User: The target is the MPN domain of the UPF0758 protein aq_1610 from Aquifex aeolicus.

Its sequence is: SIRNPQEAFEFLKDKFDERRESLIALYLDLSNRLLDWEVVAIGNVNTVFSKPKDILFKAVKLSANGIIIAHNHPQGEPSPSNEDLNFTERLKKACELLGFELLDHLILSEGRYFSFREEGVL

The starting design is a 90-residue minibinder: NILEELKELLEEVDEDDDDDIKEILKKLAKILRKLRKERKNGDIDDDEYEEAKAVFQKILFKLRKKQKRYDDEDIDMAIDVLLDAVFEPV

Predicted starting complex, target first:
């Protein structure tokens, strides 16, 4: 199960190509067990930031309870951009509307991570 | 049971109360989860299942019509997600 940001990071740390930005979604049940995960975007994740519909549709199909999203910064710091903040807020609201919980947004860079949940910005 | 929940919700939507769109969407999401579970378990027959989907769809069309006054992209997206999901095979 994935119950905290460190456990999410340990699962995610070998899922990203360090040379390219990508966005991954994790879909969890009520017991925080991983139902499925997917690469949602490769290259320019901002395209998906404007269209979270595919994440939500998959969550409905899986009867998920919780969603974790993650993306990487191939170079630089794992700190969120303004676009990351805006997307996270929009996705959180959409999750609440459809009965899901956005559990965290992780940003991974060079073996480190930023967790929206740990930093109190979720 | 589910069909009666949907018919009651349809009556609520037919009232002129636009403040409830988000609450109605949340209720529909819960109902869809139950409907898919009962269908998977064989607890709902074909006729009742088809009627439930039709009422579900009718509610969503009415919500989209009401939503045009607010032009809220998040509501439109939620309607699209629920429409696609209700017709997804179980």
């Amino acid at each position: 199960s994935i119950r905290n940001p460190q456990e999410a990071f340990e699962f995610l740390k070998d899922k990203f190509d360090e040379r390219r930005e990508s966005l991954i979604a994790l879909y969890l049940d009520l017991s925080n067990r991983l139902l499925d995960w997917e690469v949602v975007a490769i290259g320019n994740v901002n395209t998906v930031f404007s269209k979270p519909k595919d994440i939500l549709f998959k969550a409905v199909k899986l009867s998920a309870n919780g969603i974790i999203i993650a993306h990487n910064h191939p170079q630089g710091e794992p700190s969120p951009s303004n676009e990351d903040l805006n997307f996270t807020e929009r996705l959180k609201k959409a999750c609440e509307l459809l009965g899901f919980e956005l559990l965290d947004h992780l940003i991974l860079s060079e073996g480190r991570y930023f967790s929206f949940r740990e930093e109190g910005v979720l | 049971n589910i069909l009666e929940e949907l018919k009651e919700l349809l009556e609520e939507v037919d009232e002129d109360d636009d403040d409830d769109i988000k609450e109605i969407l949340k209720k529909l999401a819960k109902i869809l989860r139950k409907l898919r579970k009962e269908r998977k378990n064989g607890d709902i027959d074909d006729d009742e299942y088809e009627e439930a989907k039709a009422v579900f769809q009718k509610i969503l069309f009415k919500l989209r019509k009401k939503q045009k006054r607010y032009d809220d992209e998040d509501i439109d997206m939620a309607i699209d997600v629920l429409l696609d999901a209700v017709f997804e095979p179980v």

What site does it occupy?

Expert: It covers a mostly helical patch, where the target's nonpolar P52, L56, F57, V60, L97 and L98 lie alongside positively charged K53, K61 and R90. The binder lays helix 4 across this patch, with support from helix 2. All structures and binding effects here are computed rather than measured, and could be mistaken.

User: With the starting design as the baseline, what does the binder mutation V81->W do to affinity?

Expert: It sharply reduces predicted affinity. V81, on helix 4, nestles against the target's K53, L56 and L98, whereas the mutant cannot be placed on the target with any confidence. Tryptophan is probably far too bulky for this central spot, so valine stays.

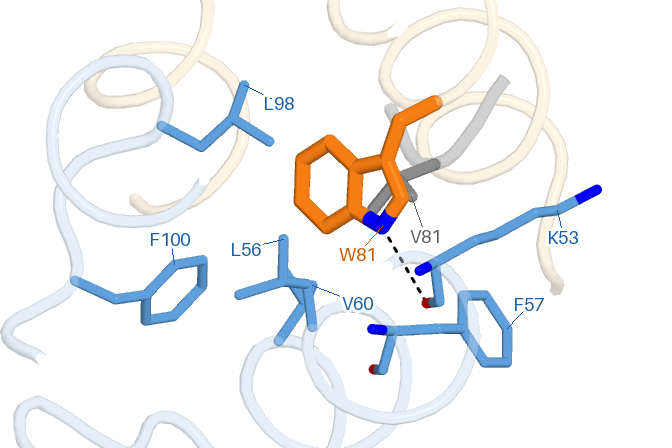
V81->W is shown with the old side chain in gray, the new one in orange, and target residues K53, L56, F57, V60, L98 and F100 in blue. Throughout, dashed lines are the polar contacts of just the one model drawn; the description keeps to bonds found in a majority of the models.

User: Would swapping the baseline for the K40->R mutant improve binding?

Expert: No, it is predicted to be a lateral change. K40, on helix 2, has no consistent contact with the target, and arginine only grazes the target's S63. That seems too little to matter, and the baseline stands.

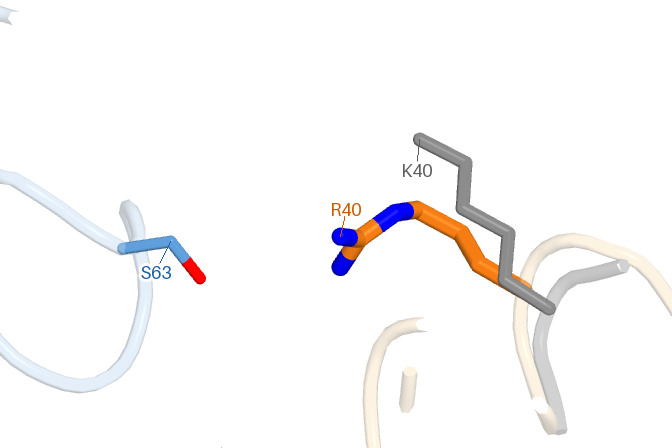
K40->R is shown with the target's S63.

User: How does A54->V change affinity?

Expert: It probably leaves predicted affinity unchanged. Position 54 is on helix 3, where neither alanine nor the larger valine engages the target steadily. The mutation is not kept.

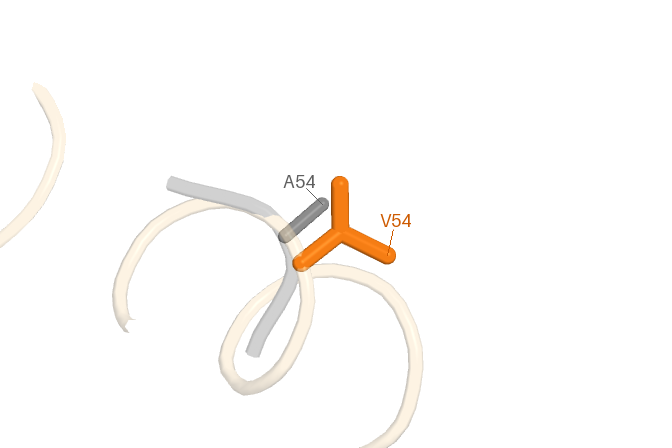
A54->V is shown with no target residue close enough to draw.

User: What does E88->D do to affinity?

Expert: It leaves computed affinity about the same. E88, in the loop after helix 4, rests against the target's F57 and K61 and forms a salt bridge with that lysine. Aspartate is shorter but preserves the charge and these contacts. Glutamate stays.

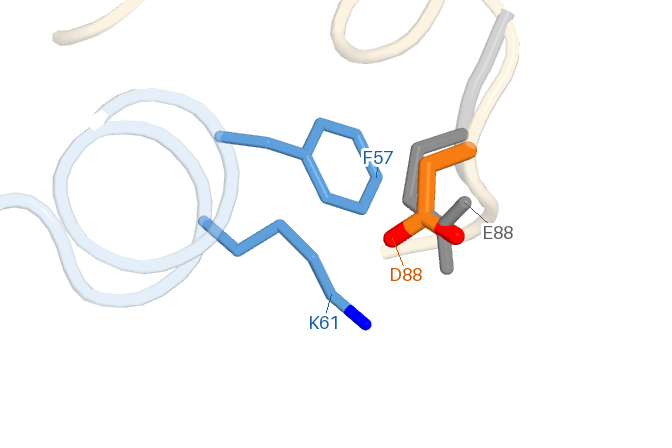
E88->D is shown with the target's F57 and K61.

User: Would the L32->I mutant improve on the baseline?

Expert: No, the prediction is a sideways move, so leucine remains. Either isomer on helix 2 only brushes the target's V60. The binder's R33 loses its hydrogen bond to the backbone of the target's A64, apparently at little cost.

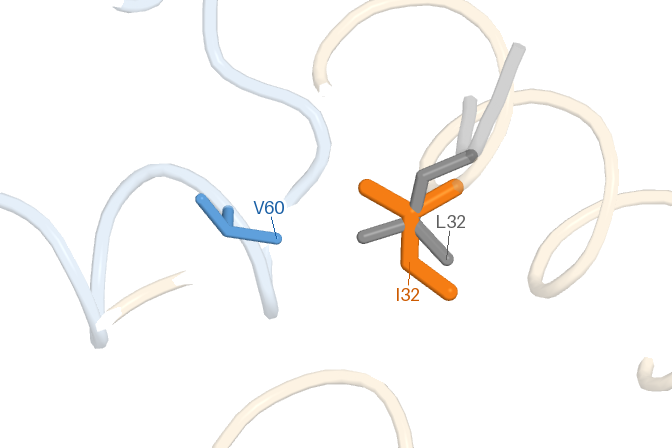
L32->I is shown with the target's V60.

User: How does E88->A change affinity?

Expert: It is expected to make little difference and is not adopted. Alanine still touches the target's F57 and K61, but the salt bridge is gone. That pairing may be worth little, as is common where water competes for surface charges.

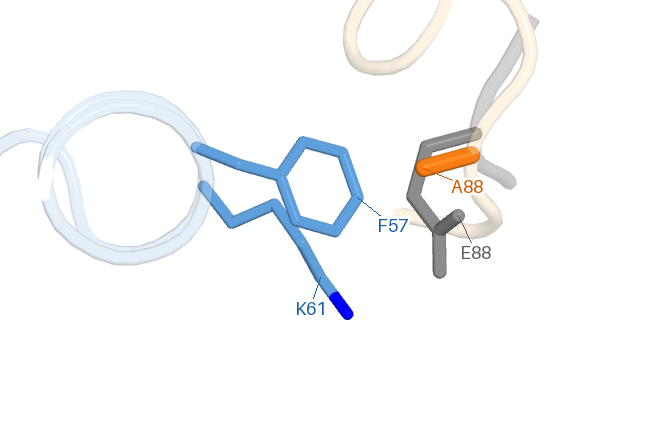
E88->A is shown with the target's F57 and K61.

User: What does K22->R do to affinity?

Expert: It leaves modelled affinity about where it is. Lysine and arginine at this helix 2 position both lean on the target's L97, presumably through their similar hydrocarbon stems. The baseline keeps lysine.

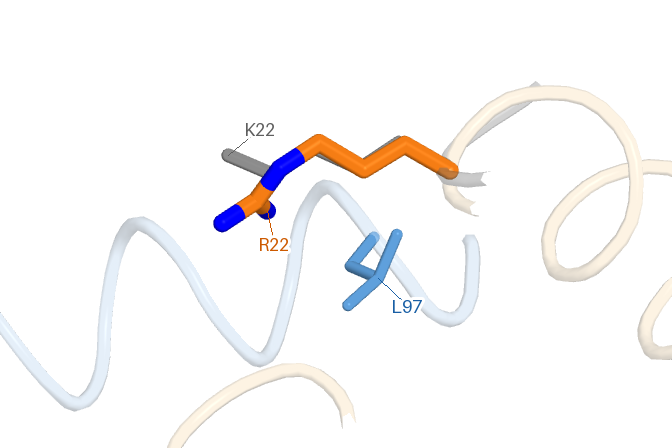
K22->R is shown with the target's L97.

User: Would replacing the baseline with the A78->D mutant help?

Expert: No, it is a predicted setback and is dropped. A78, on helix 4, sits against the target's L97 and L98, and aspartate retains only the L97 contact. A carboxylate beside leucines probably gives up water without finding a polar partner.

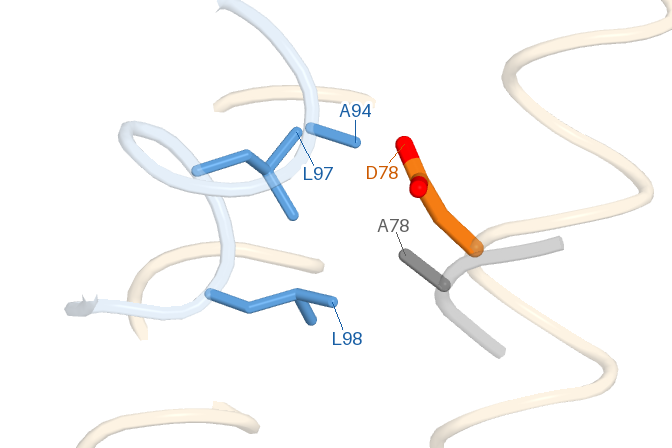
A78->D is shown with the target's A94, L97 and L98.

User: How does A85->I change affinity?

Expert: It lowers predicted affinity, so alanine stays. Both residues meet the target's F57 and V60 from helix 4, but contacts shift on helix 2. The binder's L25 leaves the target's L97, and the binder's R33 moves its hydrogen bond from the backbone of target A64 to that of L98. The extra bulk may change how the whole binder sits.

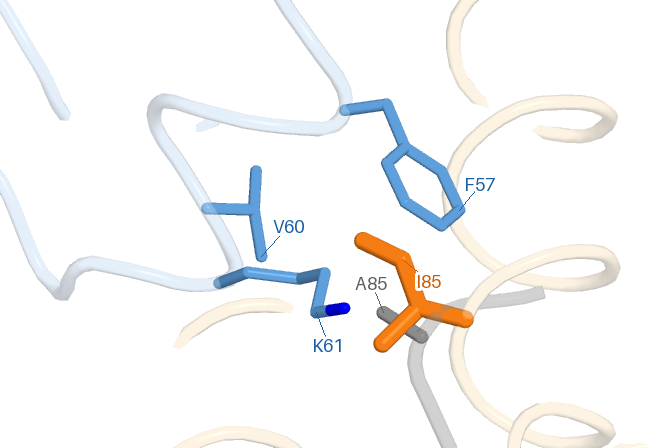
A85->I is shown with the target's F57, V60 and K61.

User: What does A78->W do to affinity?

Expert: It reduces computed affinity and is set aside. Tryptophan reaches the target's A94 and keeps L97, but loses alanine's contact with L98. Again the binder's L25 parts from target L97, and its R33 switches from the backbone of target A64 to that of L98. The large ring probably disturbs the fit despite being hydrophobic.

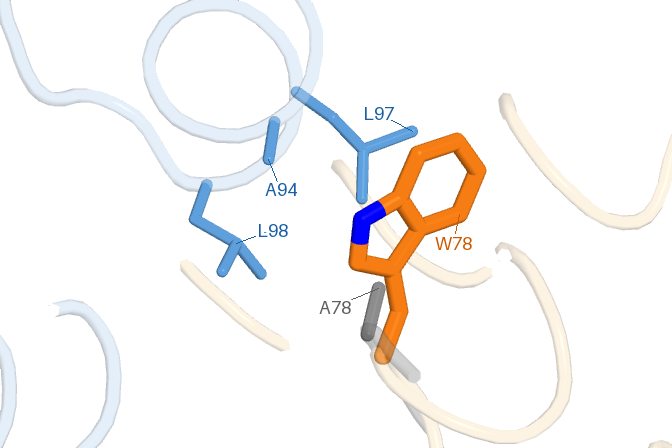
A78->W is shown with the target's A94, L97 and L98.

User: Would swapping the baseline for the D74->I mutant improve binding?

Expert: Yes, it is a large predicted improvement and becomes the new baseline. D74, early in helix 4, forms a salt bridge with the target's R90. Isoleucine gives that up and lies against the target's R90, K93 and A94. Arginine and lysine have long hydrocarbon stems, and covering these together with the alanine is probably worth more than the charge pair.

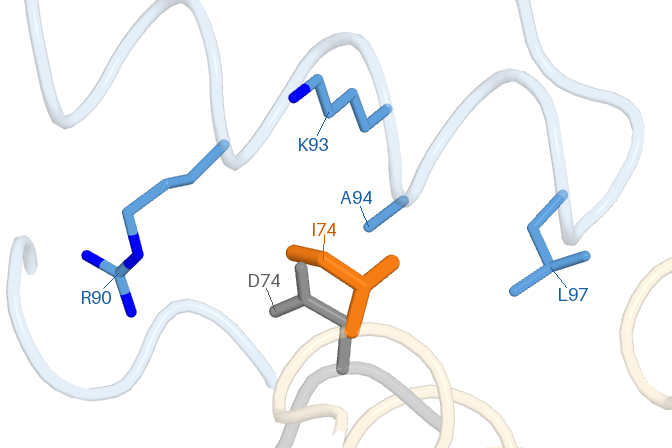
D74->I is shown with the target's R90, K93, A94 and L97.

User: On this baseline, how does K22->R change affinity?

Expert: It probably leaves predicted affinity unchanged here too. Either side chain contacts the target's L97, and arginine finds no further partner, so lysine is retained.

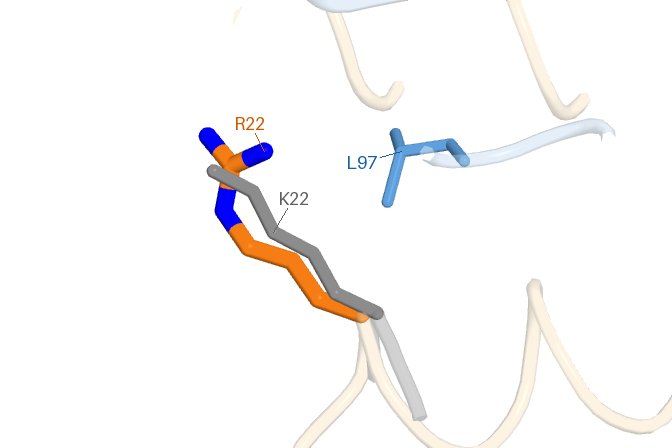
K22->R is shown beside the target's L97.

User: What does A78->V do to affinity?

Expert: It raises predicted affinity and joins D74->I in the baseline. Valine keeps alanine's contacts with the target's L97 and L98 and adds A94, although the binder's R33 loses a hydrogen bond to the backbone of target G99. Given the aspartate and tryptophan results, this space seems to suit a nonpolar side chain just a little larger than alanine.

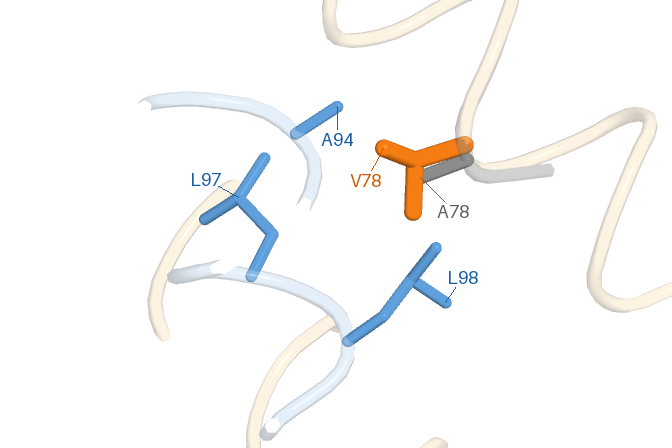
A78->V is shown with the target's A94, L97 and L98.

User: Would the D84->A mutant improve on the baseline?

Expert: No, it is modelled as a lateral change, and aspartate stays. Both residues touch the target's F57 from late in helix 4, which suggests that the carboxylate adds little there.

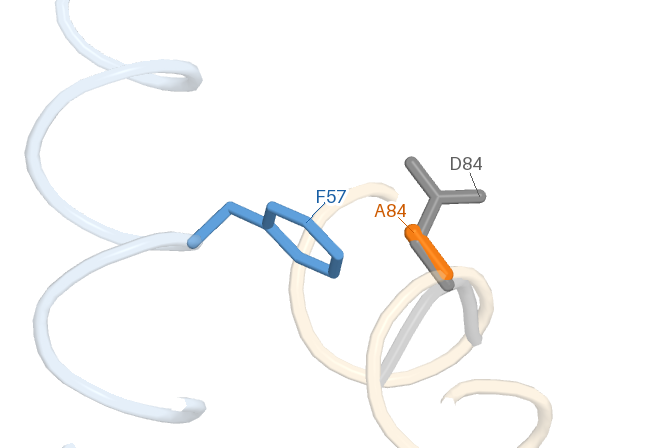
D84->A is shown with the target's F57.

User: How does K37->A change affinity?

Expert: It is expected to leave affinity much the same. Neither lysine nor alanine at this helix 2 position makes lasting contact with the target, and the mutation is not carried forward.

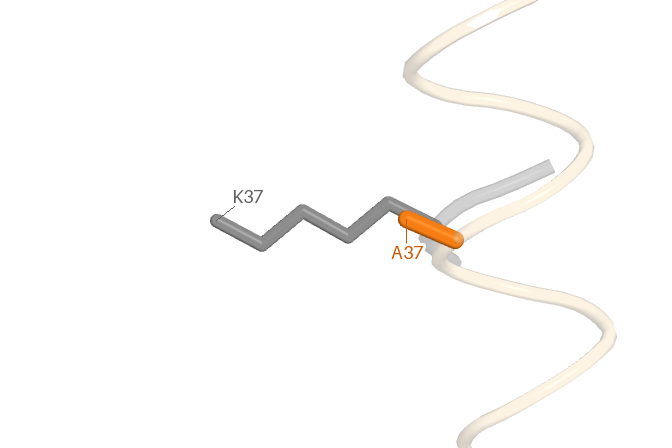
K37->A is shown with no target residue near enough to appear.

User: What does K68->E do to affinity?

Expert: It leaves predicted affinity essentially alone, so the baseline holds. The charge reverses in the loop before helix 4, but neither side chain has a stable contact with the target.

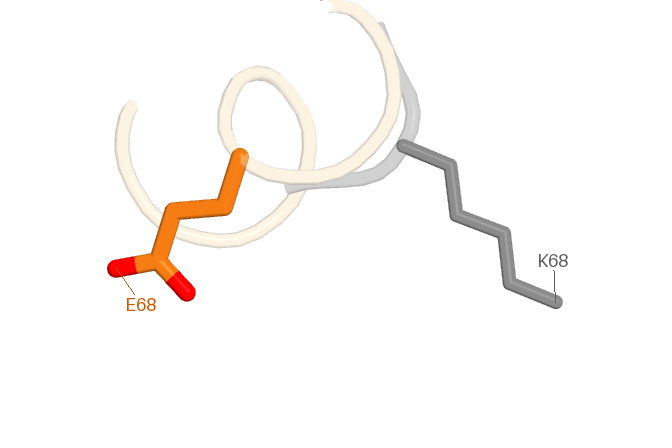
K68->E is shown with the old binder laid onto the new pose and no target residue close enough to draw.

User: Which design is best overall?

Expert: The D74->I/A78->V mutant is predicted to bind far better than the starting design, with a confidently modelled interface.

Its sequence is: NILEELKELLEEVDEDDDDDIKEILKKLAKILRKLRKERKNGDIDDDEYEEAKAVFQKILFKLRKKQKRYDDEIIDMVIDVLLDAVFEPV

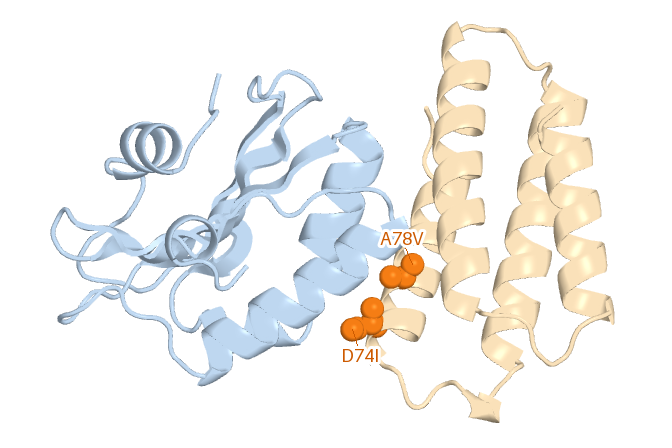
The whole final complex is shown with the target in pale blue, the binder in pale orange, and the side chains from D74->I/A78->V as orange spheres.

User: What does this target want from a binder?

Expert: The predictions favor a closely fitted, nonpolar face on binder helix 4. Isoleucine suits position 74, against the target's R90, K93 and A94, and valine suits 78, against its A94, L97 and L98. Compact side chains are favored farther along, with valine at 81 and alanine at 85.

The binder's M77 and L82 complete that face, while its E73 and D80 form salt bridges with the target's R90 and K53, respectively. From helix 2, binder K26 and A29 meet the target's L97 and L98, and binder R33 hydrogen-bonds to the backbone of target A64. None of these is mutated, so their preferences remain unknown.

The predictions tolerate arginine at binder position 22 and loss of charge at 84 or 88, and show no real gain from the mutations at 32, 37, 40, 54 or 68. They favor modest hydrophobic growth at 74 and 78, while avoiding aspartate at 78, tryptophan at 78 or 81, and isoleucine at 85.